# A nanobody against a Bacteroidota 3-hydroxyacyl-ACP dehydratase

Starting nanobody: QVKLEESGGGLVQAGGSLRLSCAASGSISSIFRIGWFRQAPGKEREFVADINPGDGSTYYADSVKGRFTIYRDNYKNTVYLQMNSLKPEDTAVYYCNAFILGAWPQYWGQGTQVTVSS

Target, a 3-hydroxyacyl-ACP dehydratase from Bacteroidota: MTDILPLIPQRAPFVMADTLVSAGDAGATTRFEVRAENMFVVNNRLTEPALIENIAQTAAARMGYLCRQRNEEVPVGFIGAVQSLEIFKLPATGDLLTTTIVIKNQVFDITVIAGKITVNGEDIAQCEMKIFIQSAKQ

In silico complex, binder last:
């Protein structure tokens, strides 16, 4: 398990992932504890923007990890679209999120991922994301 | 891409007030939160306050609650930080920051110096 901070550019209070559990060309998994002081916690529940960000930061951490292993420059990425978003429940403070992304397709500068968040095996949220990834040089 | 331009820094006596401004341009409709971090010499950059330009909700670091107020002017695409009851510990370079959901890069202004003399 690897600390997320060296792998992503976000810093407190915008960090929505704690550790990278695994990463490869097919996907990645992270863990994240919902802390009461998190800026996206409302009424002891982590709200939708943080769930989207948790999936996106898992994708960013995967890229950061792979680029570091390969001595490659980390490209610039951002969400172009979020599709098929389903939120089954908002996680509570104290919950430990397990988030898995799977790379579905890569065409030109677009990567499509499927992301899923669980707590103790129970489904929390899922979606597809289209991520625009640009080479660092333009 | 988002560009951020700060202004309003300066020298002020302890107990005094300053107002910082951050004008945003470019892809501003993508901004989910916009606000301020600060960095004193030899210390890490720390969060101060931000605001959601869509719904106006605000969030403050504990060290500034009750003394600082963040607010927006959506006509000017500008966010203001009203800093009251300033202390020498508030001395820092203040950086505007824009947070966009899902964006890997962070967007920062150039910084504006605030110096609070005793």
């Amino acid at each position: 398990m690897t600390d997320i901070l060296p792998l992503i550019p976000q810093r407190a209070p915008f960090v929505m992932a704690d550790t990278l559990v695994s990463a490869g060309d097919a996907g990645a998994t992270t863990r994240f504890e919902v802390r009461a002081e998190n800026m996206f916690v409302v009424n002891n529940r982590l709200t939708e923007p943080a769930l989207i960000e948790n999936i996106a930061q898992t994708a960013a951490a995967r890229m950061g990890y792979l680029c570091r292993q390969r001595n490659e420059e980390v490209p610039v990425g951002f969400i172009g679209a979020v599709q098929s978003l389903e939120i089954f429940k908002l996680p509570a403070t104290g919950d430990l999120l397990t988030t898995t992304i799977v790379i579905k397709n890569q065409v030109f500068d677009i990567t499509v991922i499927a992301g899923k968040i669980t707590v103790n095996g129970e489904d929390i949220a899922q979606c597809e994301m289209k991520i625009f990834i640009q080479s660092a040089k333009q | 891409q988002v560009k951020l331009e700060e202004s309003g820094g300066g020298l002020v006596q302890a107990g005094g007030s300053l107002r910082l401004s951050c004008a945003a341009s470019g892809s501003i409709s993508s901004i989910f939160r916009i606000g301020w971090f600060r960095q004193a010499p030899g210390k890490e950059r720390e969060f101060v306050a931000d605001i959601n330009p869509g719904d106006g909700s605000t969030y403050y670091a504990d060290s500034v609650k009750g003394r600082f107020t963040i607010y927006r002017d959506n006509y000017k695409n500008t966010v203001y930080l009203q800093m009251n009851s300033l202390k020498p510990e508030d001395t820092a370079v203040y950086y505007c920051n824009a947070f966009i959901l899902g964006a890997w890069p962070q967007y920062w202004g150039q910084g504006t110096q605030v110096t609070v003399s005793s």

All structures and binding outcomes here are computed, not measured. Residues are numbered sequentially along each chain, without an antibody scheme.

The nanobody leans mainly on CDR3. Its Trp104 lies against target Ala59, Ala60, Met63, Gly77 and Ile133, while the backbones of Gly102 and Ala103 hydrogen-bond to target Glu53 and Gln10, respectively. Binder Arg33, Phe37, Phe47 and Tyr59 cover target Pro13, Phe14 and Met39, and binder Phe32 meets target Phe40 and Pro49. Each round modifies the parent, the best design so far.

## The Met39 and Pro49 patches

Round 1 makes F32Y+D50E+Y59F+L101F, and predicted binding is far weaker. The variant has no reliable pose, so its contacts are unknown. Binder Phe59 lacks the hydroxyl that could bond to the backbone of target Glu37, and Glu50 lengthens an acid beside the nonpolar target Phe14; either could be costly. The starting design remains the parent.

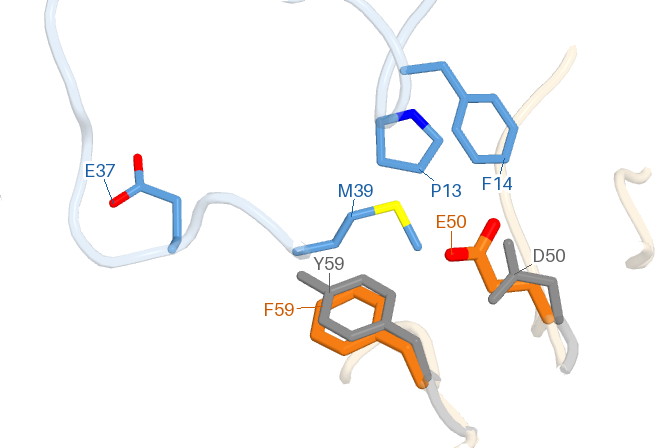
Y59F and D50E laid onto the parent's pose near target Pro13, Phe14, Glu37 and Met39, with old side chains gray, new ones orange and target residues blue. The close-ups each come from a single predicted structure, whose polar contacts are dashed; the discussion ignores those that don't recur across predictions.

## CDR3 beside Val76 and Gln10

Round 2, P105I+Q106M, is far superior by the score. Binder Ile105 keeps proline's contact with target Val76 and adds Phe78, which binder Ala103 now also touches. Binder Met106 retains target Pro9 and Gln10 and reaches Phe14. Both hydrophobic side chains plausibly bury more aromatic surface, though their shares cannot be separated. This becomes the parent.

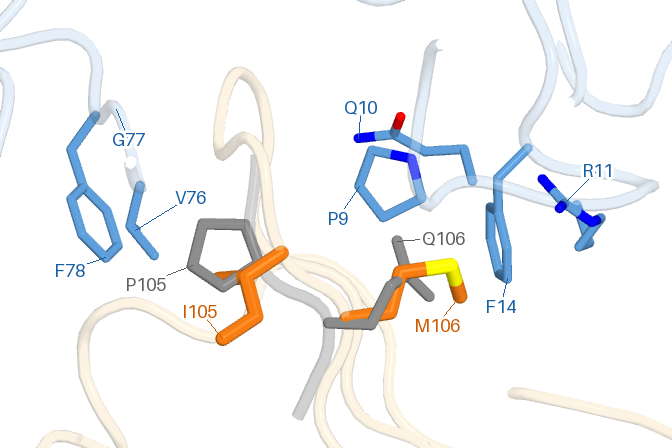
Q106M and P105I with target Pro9, Gln10, Phe14, Val76 and Phe78.

## Around Phe14 and Glu53

In round 3, F32Y+D50T+F99Y+Y107I is expected to enhance affinity. Binder Tyr99 keeps phenylalanine's packing against target Phe14 and Glu53 and adds a hydrogen bond to that glutamate. In CDR2, Thr50 rests on target Phe14, which aspartate only grazed. Binder Tyr32 preserves the old contacts, and Ile107 gives up a marginal one with target Phe78. The new bond and the removal of a charge beside an aromatic ring are plausible contributors. All four substitutions carry forward.

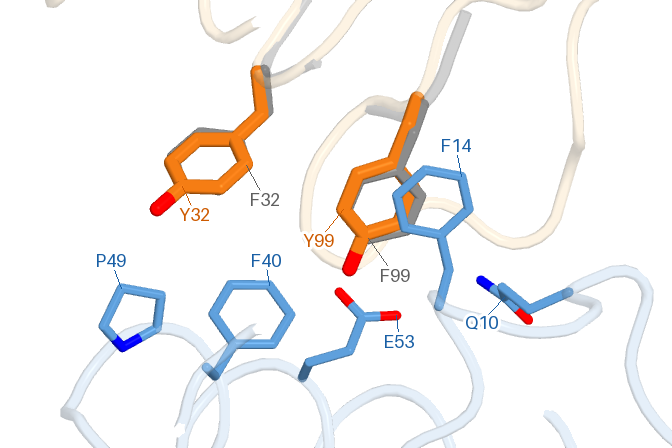
F99Y and F32Y among target Phe14, Phe40, Pro49 and Glu53.

Round 4 tries N97S+Y99F+L101A+G102S, which is much less likely to bind, by the model. No dependable pose emerges. Binder Phe99 cannot supply the side-chain hydrogen bond to target Glu53, and Ala101 probably falls short of target Pro49, which leucine covers. The parent stays.

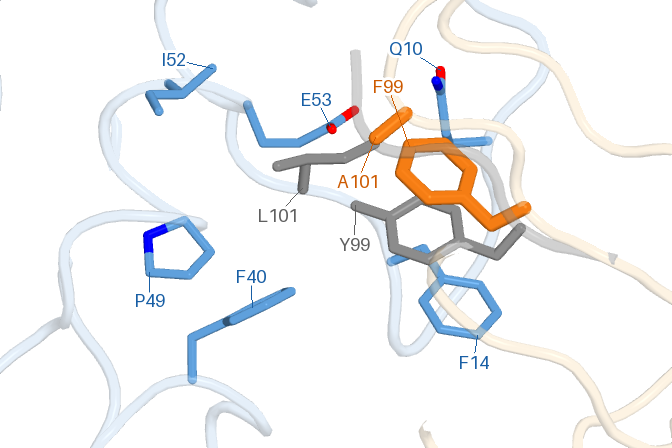
Y99F and L101A overlaid on the parent's pose, near target Phe14, Pro49 and Glu53.

With Y32I+R33G+Y59I+L101M in round 5, predicted binding is much weaker. In CDR1, Gly33 abandons target Phe14 and Met39, and Ile32 holds target Phe40 but loses Pro49. Binder Ile59 still packs but makes no bond to target Glu37, and CDR3 loses contacts with target Val76 and Phe78. Binder Met101 gains target Phe40, and Gly102 a backbone bond to target Ile79, but these apparently cannot compensate.

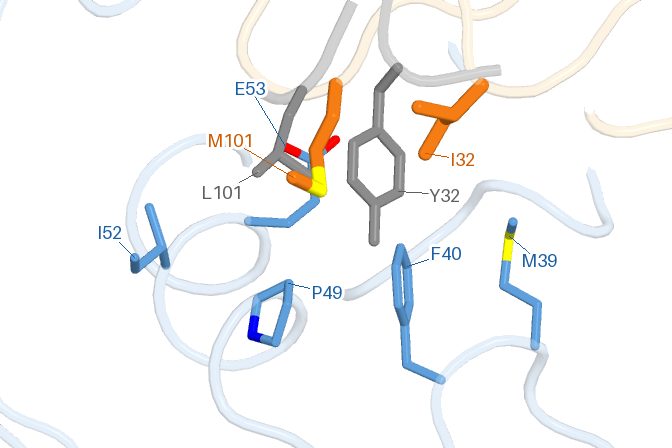
L101M and Y32I beside target Phe40, Pro49 and Glu53.

## The pocket at Ala60 and Gly77

Round 6, Y59F+Y99V+G102Y+W104T, is far inferior by the score. The parent's Trp104 fills a largely hydrophobic pocket and hydrogen-bonds to the backbones of target Ala56 and Gly77. Threonine still bonds to Gly77 but leaves target Ala56, Ala59, Met63, Val76, Ile131 and Ile133. Binder Phe59 and Val99 drop their bonds to target Glu37 and Glu53, respectively. Binder Tyr102 newly reaches target Ile52 and Ile79, which seems a poor exchange for a partly emptied pocket.

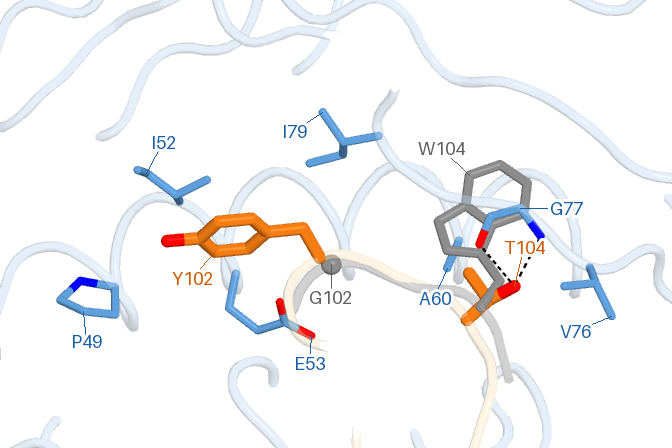
W104T and G102Y with target Ile52, Glu53, Ala60, Gly77 and Ile79.

Y99F+W104F+I105Q+M106T, in round 7, is expected to reduce affinity sharply. Binder Phe104 occupies the pocket but misses target Met63, Val76 and Ile133, and has no ring NH to offer the backbone of target Ala56. The polar Gln105 and Thr106 lose target Phe78 and Phe14, respectively. Binder Phe99 picks up target Phe40 but forfeits the Glu53 hydrogen bond. Tryptophan's size and donor probably both help, although neither is tested alone.

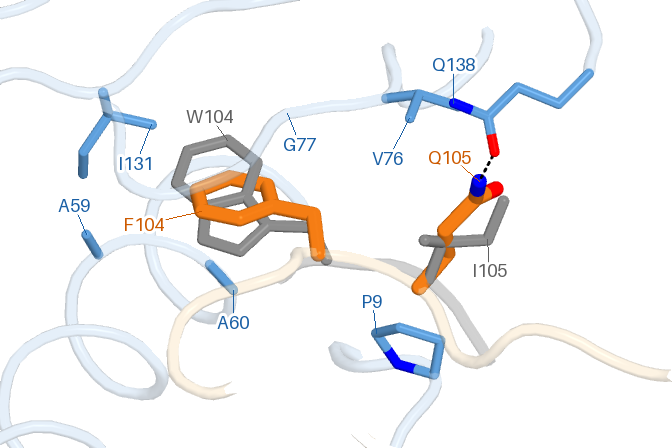
W104F and I105Q near target Ala59, Ala60, Val76, Gly77 and Ile131.

## CDR2 and the CDR3 approach to Glu53

Round 8 introduces T50G+Y99P+G102I+A103S, and the model finds binding far less likely. It cannot place the variant with confidence. Binder Gly50 has no side chain for target Phe14, Pro99 has no donor for target Glu53, and proline and the branched Ile102 may constrain the loop's shape.

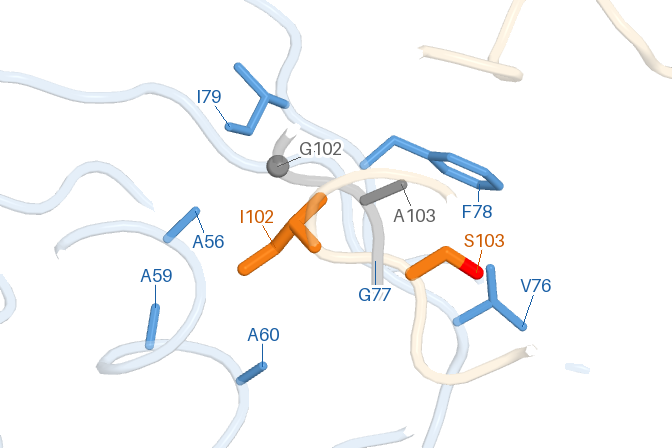
G102I and A103S near target Ala56, Gly77, Phe78 and Ile79.

Round 9 pairs T50V+Y99F, and predicted binding is far weaker. Each substitution removes a hydroxyl while roughly preserving shape. Both binder residues still touch target Phe14, and the only evident loss is the hydrogen bond from position 99 to target Glu53. This suggests that the glutamate favors a polar partner, though Val50 may share the cost.

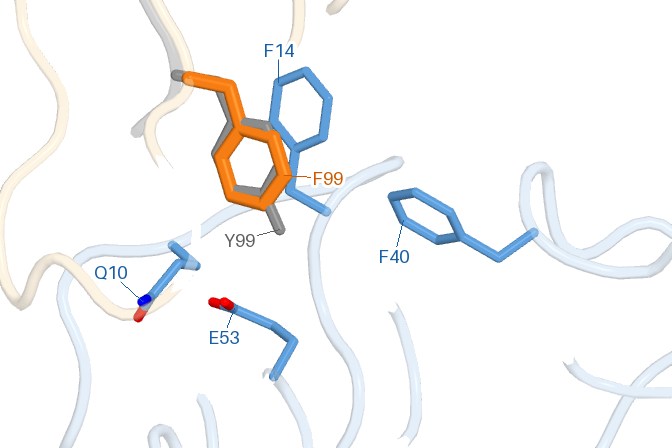
Y99F with target Gln10, Phe14, Phe40 and Glu53.

For round 10, Y59W+L101H scores as greatly inferior to the parent. No trustworthy pose is available to explain why. Tryptophan may be unable to reproduce the bond from binder Tyr59 to target Glu37, and histidine is a more polar partner than leucine for target Pro49.

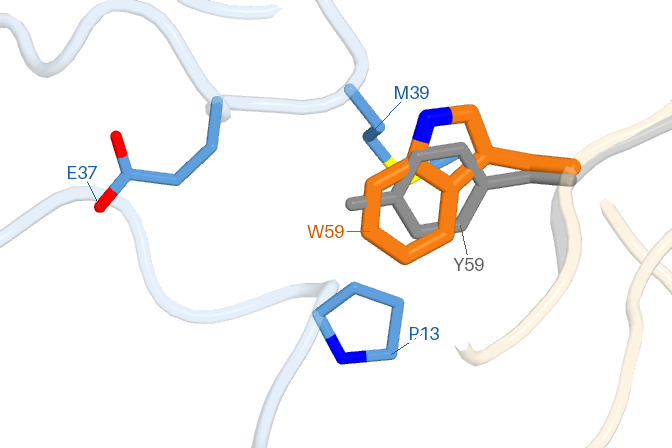
Y59W beside target Pro13, Glu37 and Met39.

Round 11, Y99L+G102L, is much less likely to bind, by the model. Binder Leu102 keeps the backbone bond to target Glu53, packs against target Ile52 and Ile79, and bonds to the latter's backbone. However, binder Leu99 loses Glu53 entirely, Tyr32 and Leu101 leave target Pro49, and Ala103 leaves target Phe78. Those Pro49 contacts also disappear in round 6, so bulk at 102 may displace its neighbors.

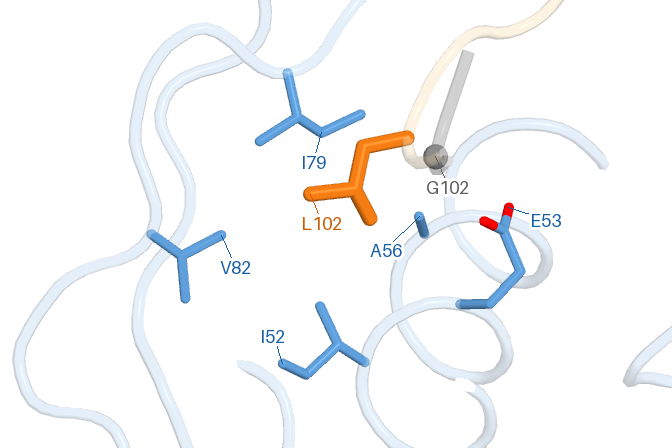
G102L among target Ile52, Glu53, Ala56 and Ile79.

In round 12, I100M+L101R is expected to reduce affinity greatly. Binder Arg101 touches target Ile52 in place of Pro49 and Glu53, and forms no salt bridge despite the nearby acid. Binder Met100 makes no stable contact, where isoleucine brushed target Phe78. Binder Ala103 also loses that ring, while Tyr99 gains target Gln10. A charge seems poorly placed on this largely nonpolar patch.

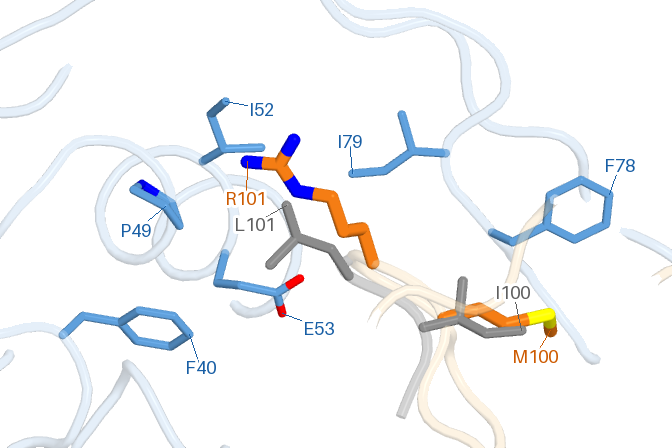
L101R and I100M near target Pro49, Ile52, Glu53 and Phe78.

## Side chains facing Phe14, Met39 and Glu53

Round 13 combines R33G+Y99L, with far weaker predicted binding. The pose is too uncertain to read. In the parent, binder Arg33 and Tyr99 both lie against target Phe14, so the pair likely uncovers part of that ring while leaving target Glu53 without tyrosine's hydrogen bond.

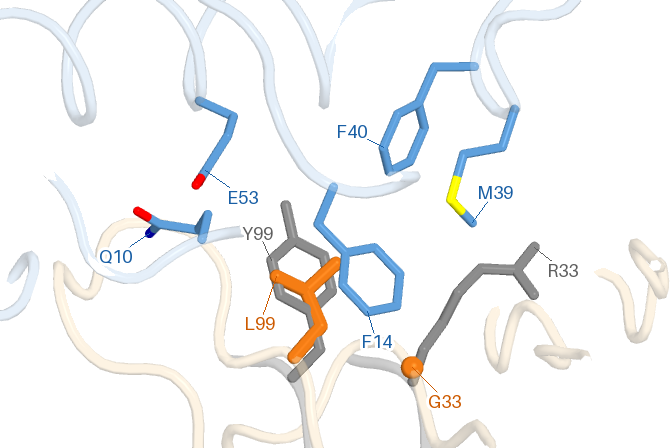
Y99L and R33G with target Phe14, Met39 and Glu53.

Y99Q+G102I, in round 14, is far inferior by the score. The model settles on no clear pose. Binder Gln99 could donate a hydrogen bond to target Glu53 but may lack the reach or geometry. Alternatively, Ile102 may distort the loop, since glycine allows backbone angles that isoleucine resists.

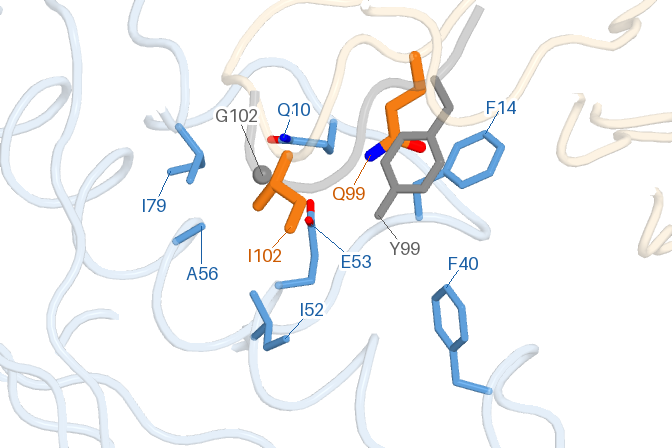
G102I and Y99Q around target Phe14, Ile52, Glu53 and Ile79.

Round 15 makes Y32F+T50W+Y59R+I105L, and binding is much less likely, by the model. Contacts cannot be assigned reliably. Binder Trp50 may crowd target Phe14 where threonine fits, and Arg59 removes the ring that rests on target Pro13 and Met39. The round 3 design remains the parent.

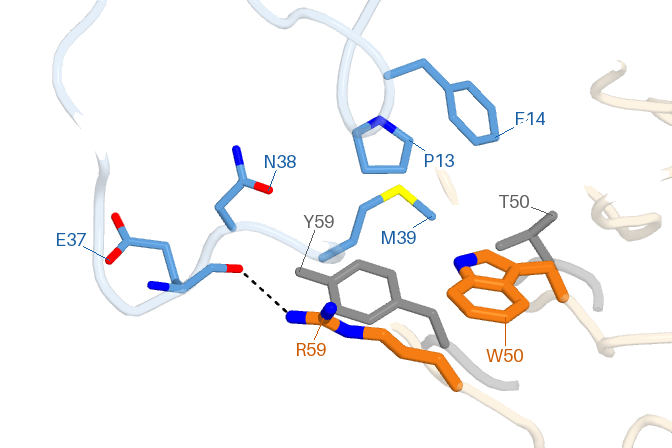
Y59R and T50W near target Pro13, Phe14, Glu37 and Met39.

With Y99R+A103D in round 16, predicted binding is stronger. Binder Arg99 stays against target Phe14 and replaces tyrosine's hydrogen bond with a salt bridge to target Glu53. Binder Asp103 keeps alanine's contacts with target Gln10 and Phe78 and adds a hydrogen bond to the backbone of target Ile79. Binder Tyr32 now bonds to target Glu53, and Leu101 reaches target Ile52. These gains apparently outweigh the lost packing of Tyr32, Trp104 and Ile105 against target Pro49, Val76 and Phe78, respectively. Both substitutions are kept, with neither isolated as the cause.

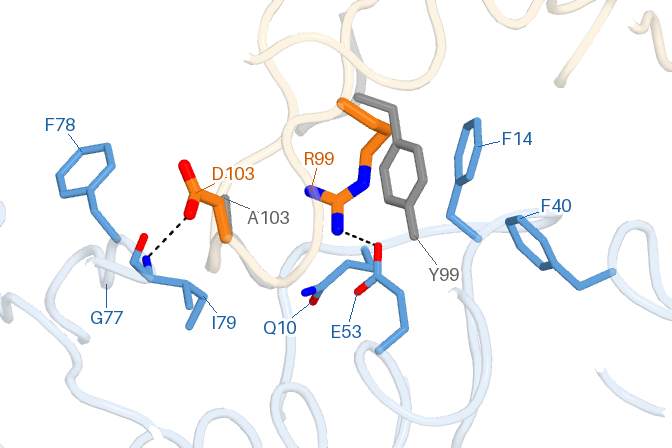
Y99R and A103D with target Gln10, Phe14, Glu53, Phe78 and Ile79.

## The whole interface

The round 16 design is the best overall, carrying F32Y+D50T+F99R+A103D+P105I+Q106M+Y107I. Its modelled interface is confident, and its predicted binding is far stronger than the starting design's.

Final nanobody: QVKLEESGGGLVQAGGSLRLSCAASGSISSIYRIGWFRQAPGKEREFVATINPGDGSTYYADSVKGRFTIYRDNYKNTVYLQMNSLKPEDTAVYYCNARILGDWIMIWGQGTQVTVSS

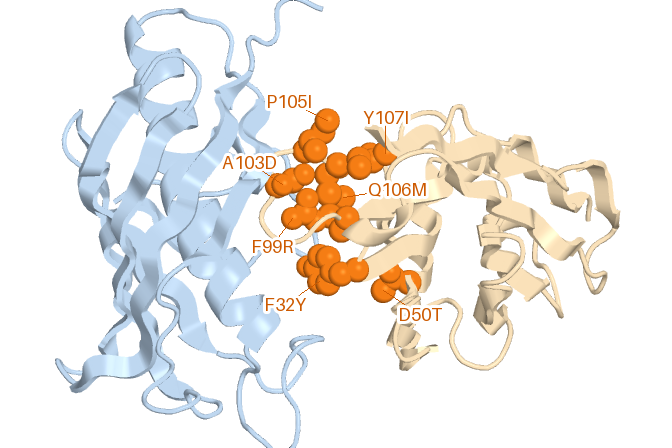
The final complex, with the target pale blue, the binder pale orange and side chains that differ from the start as orange spheres.

The predictions favor hydrophobic coverage with a few well-placed polar partners. Binder Trp104 fills the pocket at target Ala59, Ala60, Met63, Ile131 and Ile133 and bonds to the backbones of target Ala56 and Gly77. Target Glu53 favors donors: binder Arg99, Tyr32 and the backbone at 102. Binder Asp103 offers an acceptor to the backbone of target Ile79.

Around target Pro13, Phe14 and Met39, the favored binder has a long Arg33, a small uncharged Thr50, a hydrophobic Met106, the framework rings Phe37 and Phe47, and Tyr59, which also bonds to the backbone of target Glu37. Aliphatic Leu101 and Ile105 suit target Pro49 and Val76, respectively.

Because substitutions come in groups, the cautions are inferences. The predictions argue against shrinking binder Trp104 or Arg33, placing a purely nonpolar residue at 99, putting a charge at 101, or replacing Tyr59 or Gly102, even when a larger residue at 102 finds new contacts.